**Supplementary Note: Sequential Mutation of a Nanobody Against a Sarcina Receiver-Domain Protein**

The chain of the target ended in a tyrosine, directly preceded by a phenylalanine, and this aromatic pair lay at the heart of the site studied here. The target was the cyclic-phosphate processing Receiver domain-containing protein from unclassified Sarcina; the sequence used may be one domain of it.

Target sequence: MSLYIYIDDTRKPIFTDCIWAKDYEGAITAVENNAKDNHLIIDFDHDLGTEKTGYDLAKWLVANQYTGDFRVHSMYPVGHKNISDLLKQYGWREFY

The binder was a nanobody, numbered sequentially along the chain shown rather than by an antibody scheme.

Starting binder sequence: EVQLVESGGGLVQAGGSLRLSCVASGITLENSINAWYRQPPGNERDWVATILLEYTFYADSVKGRFTVSRDNAKNTLYLQMNSLEPEDTATYYCWDNYKDIWGQGTLVTVSS

Structure prediction before any mutation:
């Protein structure tokens, strides 16, 4: 079916029927464990409190040929644009 | 003027059904996250259901009984509530994430 993965190191998801991934490695684990059986819906932040960012995750998703739907809740406009532009180029659908 | 207007609340017997509507004006619901929340008397507002794109998500307490849907042509959000229980008594609110706007609420009272 579909799975909502919310990525943020500190802020809680807007609803509870989702996976909350708090960092880059957690997000990768959530995707790897679930993408075979689920359509991915990913809600990105840019700043994850570590060296790796939401943009690094977007690059990883593209490099590994994942697809899905996404939004970006980051208040950092450059981070938002980088994630959005990359994912749209590789067939992901943005919602808001 | 941007607003959300709920309707369809009322008094219903336990085991019954109601359909709530939320009509949006001044905004378009289609590409936003929309949700239903409810506030039981004397309690905090609780999440009920969310729709985004064609996907739906539900609180555990309502799974299998409630269905959220959206008619993009009518710019309207719906909540179909079946097998209603007295614990479902609350004021139900619709919400739009993009504009962070709430409706006025519609009261649902479920009696035994």
């Amino acid at each position: 079916m579909s799975l909502y993965i919310y990525i943020d190191d500190t802020r809680k998801p807007i609803f509870t029927d989702c996976i909350w991934a708090k960092d880059y490695e957690g997000a990768i684990t959530a995707v790897e464990n679930n993408a075979k059986d689920n359509h991915l819906i990913i809600d990105f932040d840019h700043d994850l409190g570590t060296e790796k960012t939401g943009y690094d995750l977007a690059k990883w998703l593209v490099a590994n040929q994942y697809t899905g739907d996404f939004r970006v809740h980051s208040m950092y406009p450059v981070g938002h644009k980088n994630i959005s532009d990359l994912l749209k180029q590789y067939g992901w659908r943005e919602f808001y | 003027e941007v607003q959300l207007v709920e309707s369809g609340g009322g008094l219903v017997q336990a085991g019954g059904s109601l359909r709530l509507s939320c009509v949006a004006s001044g905004i378009t619901l289609e590409n936003s996250i929309n949700a239903w929340y409810r506030q039981p008397p004397g309690n905090e507002r609780d999440w009920v259901a969310t729709i985004l794109l064609e996907y739906t998500f539900y609180a555990d307490s309502v799974k299998g009984r409630f269905t959220v849907s959206r008619d993009n042509a009518k710019n309207t959000l719906y909540l179909q509530m079946n097998s209603l229980e007295p614990e479902d008594t609350a004021t139900y609110y619709c919400w739009d994430n993009y504009k962070d706007i709430w409706g006025q609420g519609t009261l649902v009272t479920v009696s035994s």

All structures and outcomes below were computed; none was measured. In the starting model, the binder's CDR1 and CDR2 covered the target's Tyr4, Phe15, Ile41 and Phe95, and its CDR3 reached Tyr96. Two salt bridges flanked this area: binder Glu54 with target Arg93, and binder Lys63 with target Asp17. Each mutant below was compared with the current lead, which was at first the starting binder.

1. p.Leu52Val + p.Tyr98Pro, in CDR2 and CDR3, was predicted to be a wash, and the current lead stayed in place. Leu52 had contacted the target's Tyr4, Phe15, Ile41 and Phe95; the shorter Val52 kept only Tyr4 and Phe95. Pro98 still lay against Tyr96, as Tyr98 had. Binder Phe57 gained Ile41 and binder Asn97 a hydrogen bond to Arg71, which may have offset the contacts lost at position 52.

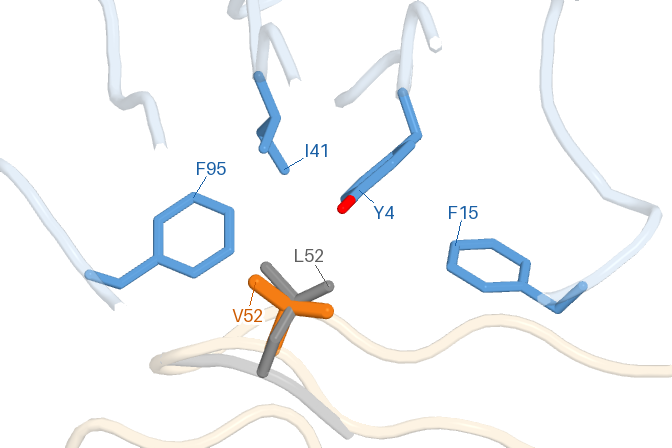
Close-up of p.Leu52Val, with the old side chain in gray, the new one in orange and target residues Tyr4, Phe15, Ile41 and Phe95 in blue. These views use one predicted model apiece and draw its polar contacts as dashes; some don't hold up in repeat predictions, and the text doesn't count them.

2. p.Ser32Tyr + p.Phe57Asp, in CDR1 and CDR2. Predicted binding by this mutant trailed that of the current lead by a wide margin, and the lead was kept. Ser32 had only grazed the target's Tyr96, whereas Phe57 had covered Tyr4, Phe15 and Asp17. The model could not place the mutant reliably, so no new contacts could be read. A charged Asp57 was probably a poor substitute for an aromatic ring beside Tyr4 and Phe15, though the share of Tyr32 is unknown.

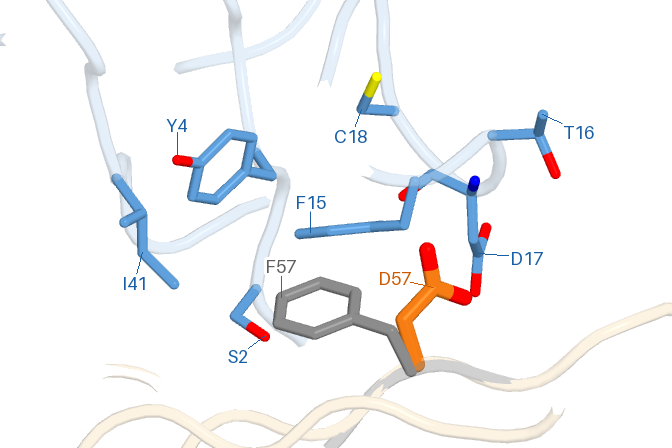
Close-up of p.Phe57Asp, the mutant laid onto the earlier design's pose, with target residues including Tyr4, Phe15, Asp17 and Ile41.

3. p.Tyr55Glu + p.Phe57Ile, both in CDR2. Predicted summary: a large setback, with the current lead unchanged. Tyr55 had contacted the target's Ser2, His39 and Ile41 and hydrogen-bonded to His39 and Asp69; Phe57 had covered Tyr4, Phe15 and Asp17. No dependable pose emerged for the mutant. Both mutations removed an aromatic ring, which may explain the loss, but their effects could not be separated.

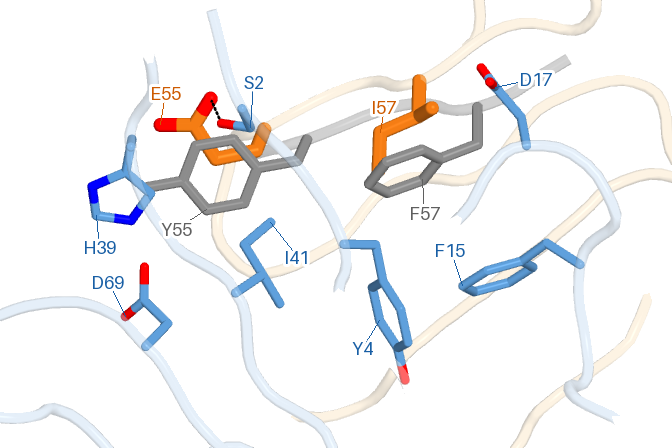
Close-up of p.Tyr55Glu + p.Phe57Ile, with target residues Ser2, Tyr4, Phe15, Asp17, His39, Ile41 and Asp69.

4. p.Leu52Asn + p.Asn97Lys, in CDR2 and CDR3. This mutant was predicted to lose much of its affinity for the target, and the lead was retained. Leu52 had sat among the target's Tyr4, Phe15, Ile41 and Phe95, while Asn97 had only brushed Arg71 and Tyr96. The mutant's pose was too uncertain to interpret. Polar Asn52 probably suited that largely hydrophobic group badly, and Lys97 would have brought positive charge towards Arg71; either could have contributed.

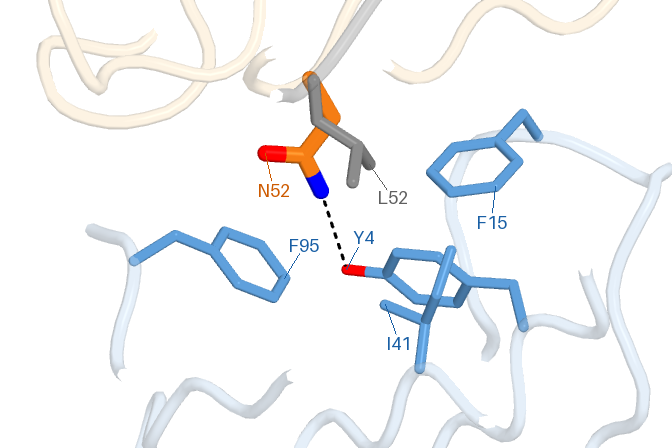
Close-up of p.Leu52Asn, with target residues Tyr4, Phe15, Ile41 and Phe95.

5. p.Ile33Leu + p.Leu52Val, in CDR1 and CDR2. Were the binder to take on this pair, the predicted result would be an improvement in binding, and the mutant became the current lead. Ile33 had contacted the target's Ile14, Arg71 and Phe95. Leu33 kept Ile14 and Phe95, exchanged Arg71 for Tyr4, and showed a backbone-to-backbone hydrogen bond with Tyr96. Val52 retained only Phe95, while binder Phe57 gained Ile41. Since Val52 had been neutral alongside Pro98, Leu33 may have mattered more, but neither mutation was tested alone.

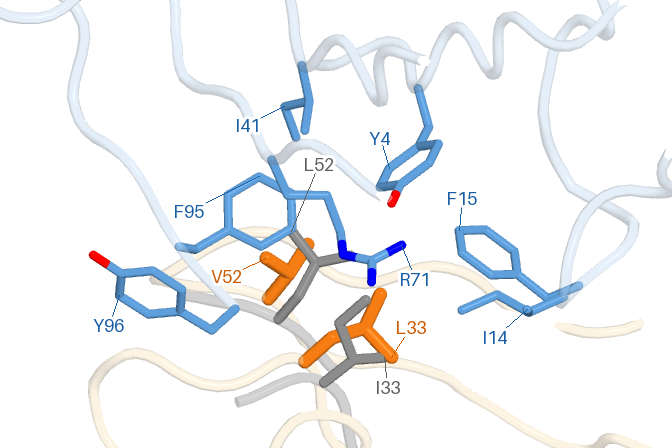
Close-up of p.Ile33Leu + p.Leu52Val, with target residues Tyr4, Ile14, Phe15, Ile41, Arg71, Phe95 and Tyr96.

6. p.Ser32Trp + p.Tyr98Ile, in CDR1 and CDR3, was predicted to be a setback, and the lead from paragraph 5 stood. Trp32 gained contact with the target's Tyr96, which Ser32 had scarcely touched, and binder Asn31 joined it there. Ile98, however, held no steady contact, where Tyr98 had lain against Tyr96. The aromatic contact gained at position 32 may not have repaid the one lost at 98.

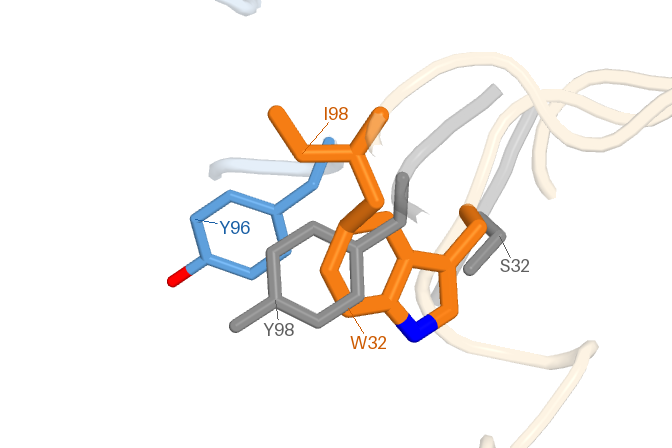
Close-up of p.Ser32Trp + p.Tyr98Ile, with target residue Tyr96.

7. p.Tyr55Arg + p.Phe57Tyr, both in CDR2. Predicted binding by this mutant fell far below that of the current lead, which was kept. Tyr55 had served the target's Ser2, His39, Ile41 and Asp69, and Phe57 had covered Tyr4, Phe15, Asp17 and Ile41. The model gave no trustworthy placement. Arg55 lacked the aromatic ring of Tyr55, a plausible cause; Tyr57 kept a ring but added a polar hydroxyl, and its own effect remained unresolved.

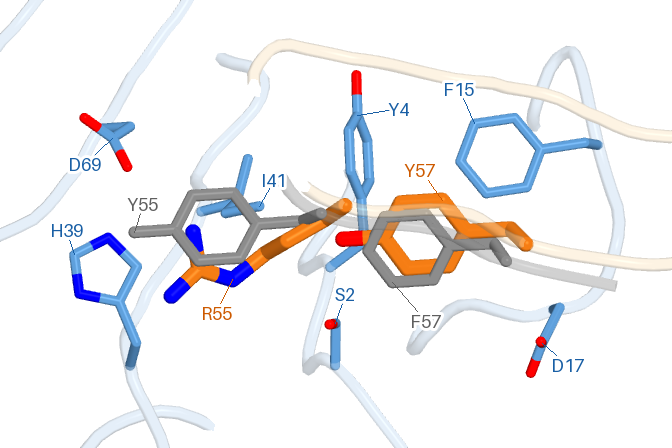
Close-up of p.Tyr55Arg + p.Phe57Tyr, with target residues Ser2, Tyr4, Phe15, Asp17, His39, Ile41 and Asp69.

8. p.Asn97Ser + p.Tyr98Pro, both in CDR3. Predicted summary: an improvement, and this mutant became the current lead. Asn97 had made only faint contact with the target's Ile14, Arg71 and Tyr96, whereas Ser97 hydrogen-bonded to Arg71. Pro98 kept the contact with Tyr96, and binder Leu33 now also touched Arg71. The polar link to Arg71 may have helped, although the two mutations were not separated.

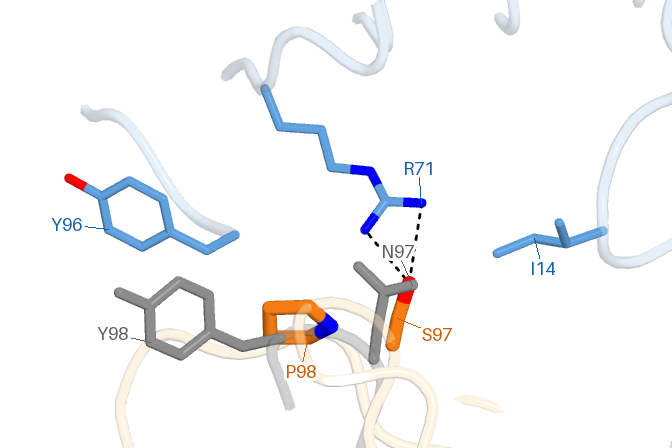
Close-up of p.Asn97Ser + p.Tyr98Pro, with target residues Ile14, Arg71 and Tyr96.

9. p.Leu33Ile + p.Val52Leu, in CDR1 and CDR2, restored the starting residues at both positions. The mutant was predicted to lose much of its affinity for the target, and the lead was unchanged. Ile33 gave up the target's Tyr4 but kept Ile14, Arg71, Phe95 and the backbone hydrogen bond with Tyr96. Leu52 added Ile41, while binder Phe57 lost it. The result agreed in direction with paragraph 5, but these modest contact changes did not explain so large a drop.

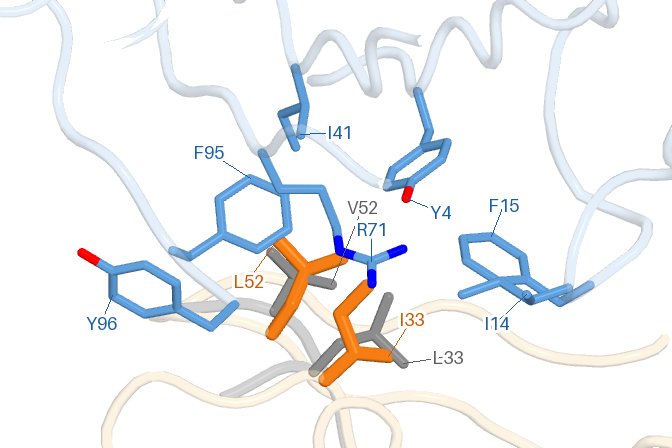
Close-up of p.Leu33Ile + p.Val52Leu, with target residues Tyr4, Ile14, Phe15, Ile41, Arg71, Phe95 and Tyr96.

10. p.Leu33Val + p.Leu53Val, in CDR1 and CDR2. Were the binder to take on this pair, the predicted result would be a loss of binding, so the lead remained. Val33 lost the target's Tyr4 and Ile14 but kept Arg71, Phe95 and the backbone hydrogen bond with Tyr96. Leu53 had contacted Asp69, Arg93 and Phe95; Val53 held only Phe95. Two smaller side chains probably left too little contact.

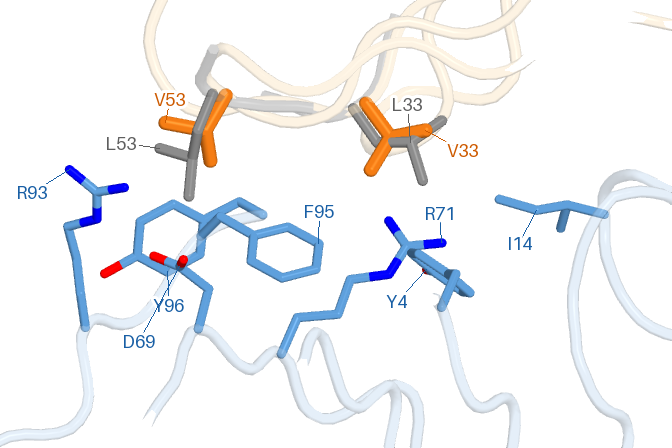
Close-up of p.Leu33Val + p.Leu53Val, with target residues Tyr4, Ile14, Asp69, Arg71, Arg93, Phe95 and Tyr96.

11. p.Val52Asp + p.Phe57Arg, both in CDR2, was predicted to be a severe setback, and the lead was kept. Val52 had touched the target's Tyr4 and Phe95; Phe57 had covered Tyr4, Phe15, Asp17 and Ile41. The mutant could not be positioned with confidence. The likely difficulty was charge placed among hydrophobic and aromatic residues at both positions, even though Arg57 might have been expected to attract Asp17.

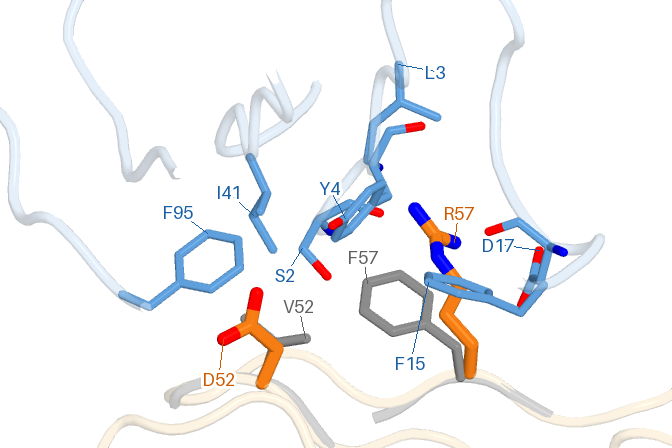
Close-up of p.Val52Asp + p.Phe57Arg, the mutant laid onto the earlier design's pose, with target residues including Tyr4, Phe15, Asp17, Ile41 and Phe95.

12. p.Leu53Phe + p.Trp95Phe, in CDR2 and CDR3. Predicted binding by this mutant surpassed that of the current lead, and it took over that role. Phe53 kept the target's Asp69, Arg93 and Phe95 and added Glu94. The binder's own Phe95 merely skimmed Ile14, which Trp95 had contacted more fully. The larger, aromatic Phe53 may have outweighed that loss, but the pair was not split.

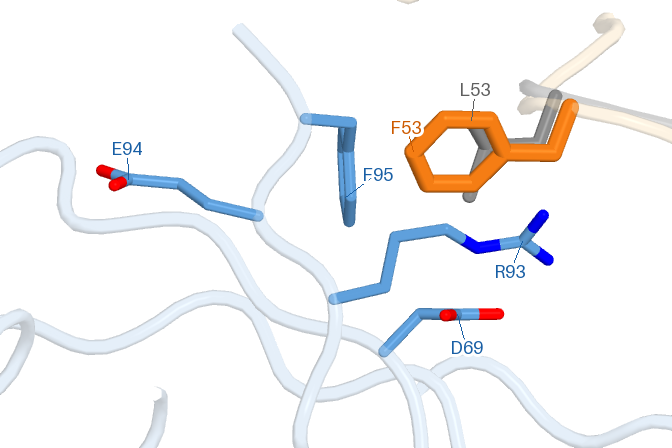
Close-up of p.Leu53Phe, with target residues Asp69, Arg93, Glu94 and Phe95.

13. p.Leu33Trp + p.Phe53Val, in CDR1 and CDR2. Predicted summary: a setback, with the lead unchanged. Trp33 kept the target's Tyr4, Arg71 and the backbone hydrogen bond with Tyr96, added Ile14, Phe15 and a hydrogen bond to Tyr4, but lost Phe95. Val53 kept Phe95 and lost Asp69, Arg93 and Glu94. Binder Asn31 and Thr50 also lost contacts, with Tyr96 and Phe15. The smaller side chain at 53 may have cost more than Trp33 supplied.

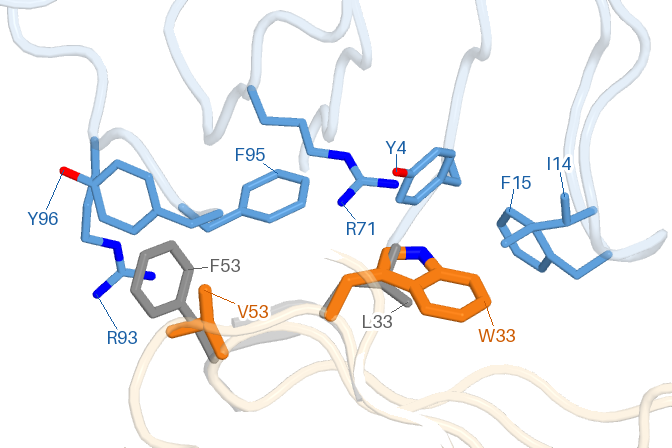
Close-up of p.Leu33Trp + p.Phe53Val, with target residues Tyr4, Ile14, Phe15, Arg71, Arg93, Phe95 and Tyr96.

14. p.Thr56Trp + p.Phe57Met, both in CDR2. This mutant was predicted to lose affinity for the target, and the lead was retained. Thr56 had made no steady contact, and Trp56 did little more than graze Ser2. Phe57 had covered Ser2, Tyr4, Phe15, Asp17 and Ile41; Met57 kept only Tyr4 and Phe15, although binder Val52 picked up Ile41. Loss of the aromatic ring at 57 was a plausible cause.

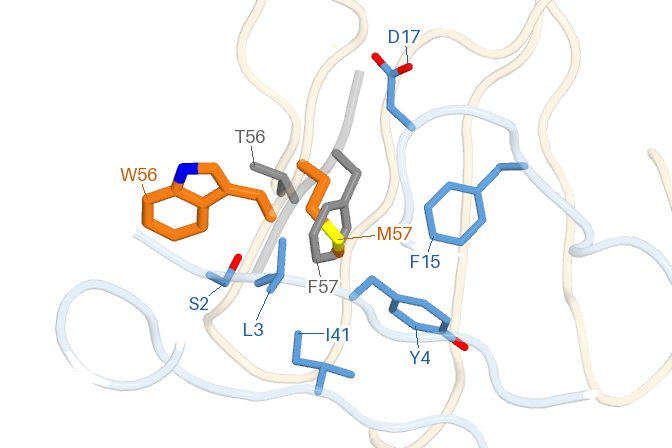
Close-up of p.Thr56Trp + p.Phe57Met, with target residues Ser2, Leu3, Tyr4, Phe15, Asp17 and Ile41.

15. p.Leu33Phe + p.Phe53Gly, in CDR1 and CDR2. Were the binder to take on this pair, the predicted result would be a large loss of binding, and the lead stayed. Phe33 added the target's Ile14 and Phe15 but lost Phe95, which Gly53 scarcely met. Contacts of Phe53 with Asp69, Arg93 and Glu94 vanished. Binder Tyr55 gained Phe95 and a hydrogen bond to Asp69, apparently without compensating for the missing side chain at 53.

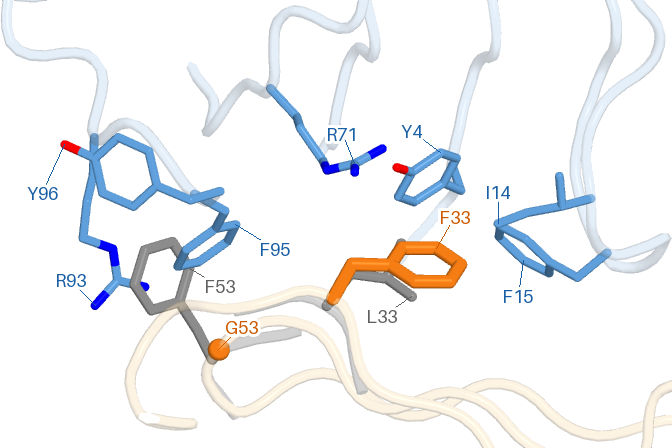
Close-up of p.Leu33Phe + p.Phe53Gly, with target residues Tyr4, Ile14, Phe15, Arg71, Arg93, Phe95 and Tyr96.

16. p.Thr50Gly + p.Tyr55Leu, both in CDR2, was predicted to be a marked setback, and the lead was kept. Gly50 hardly reached the target's Phe15, which Thr50 had contacted. Leu55 held Ile41 but lost Ser2 and His39. The backbone hydrogen bond from binder Tyr58 to Asp17 also disappeared. Removing the aromatic, polar Tyr55 may have contributed, as may the loss of the Thr50 side chain.

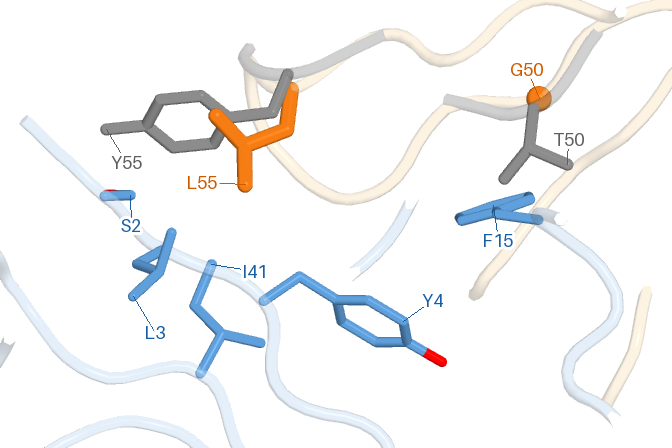
Close-up of p.Thr50Gly + p.Tyr55Leu, the old binder laid onto the new pose, with target residues Ser2, Leu3, Tyr4, Phe15 and Ile41.

The mutant from paragraph 12 therefore ended as the best design, predicted to be far better than the starting binder. It carried p.Ile33Leu + p.Leu52Val + p.Leu53Phe + p.Trp95Phe + p.Asn97Ser + p.Tyr98Pro.

Final binder sequence: EVQLVESGGGLVQAGGSLRLSCVASGITLENSLNAWYRQPPGNERDWVATIVFEYTFYADSVKGRFTVSRDNAKNTLYLQMNSLEPEDTATYYCFDSPKDIWGQGTLVTVSS

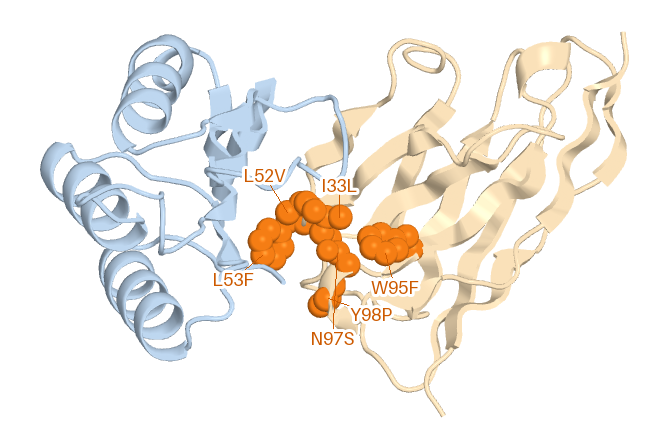
The whole final complex, with the target in pale blue, the binder in pale orange and the side chains that differ from the start as orange spheres.

The predictions favored a binder that met this target with a mostly hydrophobic, aromatic CDR2. Position 57 favored Phe against Tyr4, Phe15 and Ile41: Asp, Arg, Ile, Met and Tyr all appeared in weaker mutants, though always with a partner mutation. Position 55 favored Tyr, with Glu, Arg and Leu all in much weaker pairs. Position 53 favored a large side chain, best as Phe, near Asp69, Arg93, Glu94 and Phe95; Val and Gly came with losses. Position 52 accepted Val or Leu, depending on its partners, while polar Asn and charged Asp were best avoided.

In CDR1, Leu33 was favored over Ile, Val, Trp and Phe, though no single mutation proved this. In CDR3, Ser97 offered a hydrogen bond to Arg71, and Pro98 kept contact with Tyr96 where Ile98 did not. Glu54 and Lys63, paired by charge with Arg93 and Asp17, were never varied; keeping them was reasonable but untested. Above all, the predictions advised against placing charge at positions 52, 55 or 57, or trimming position 53.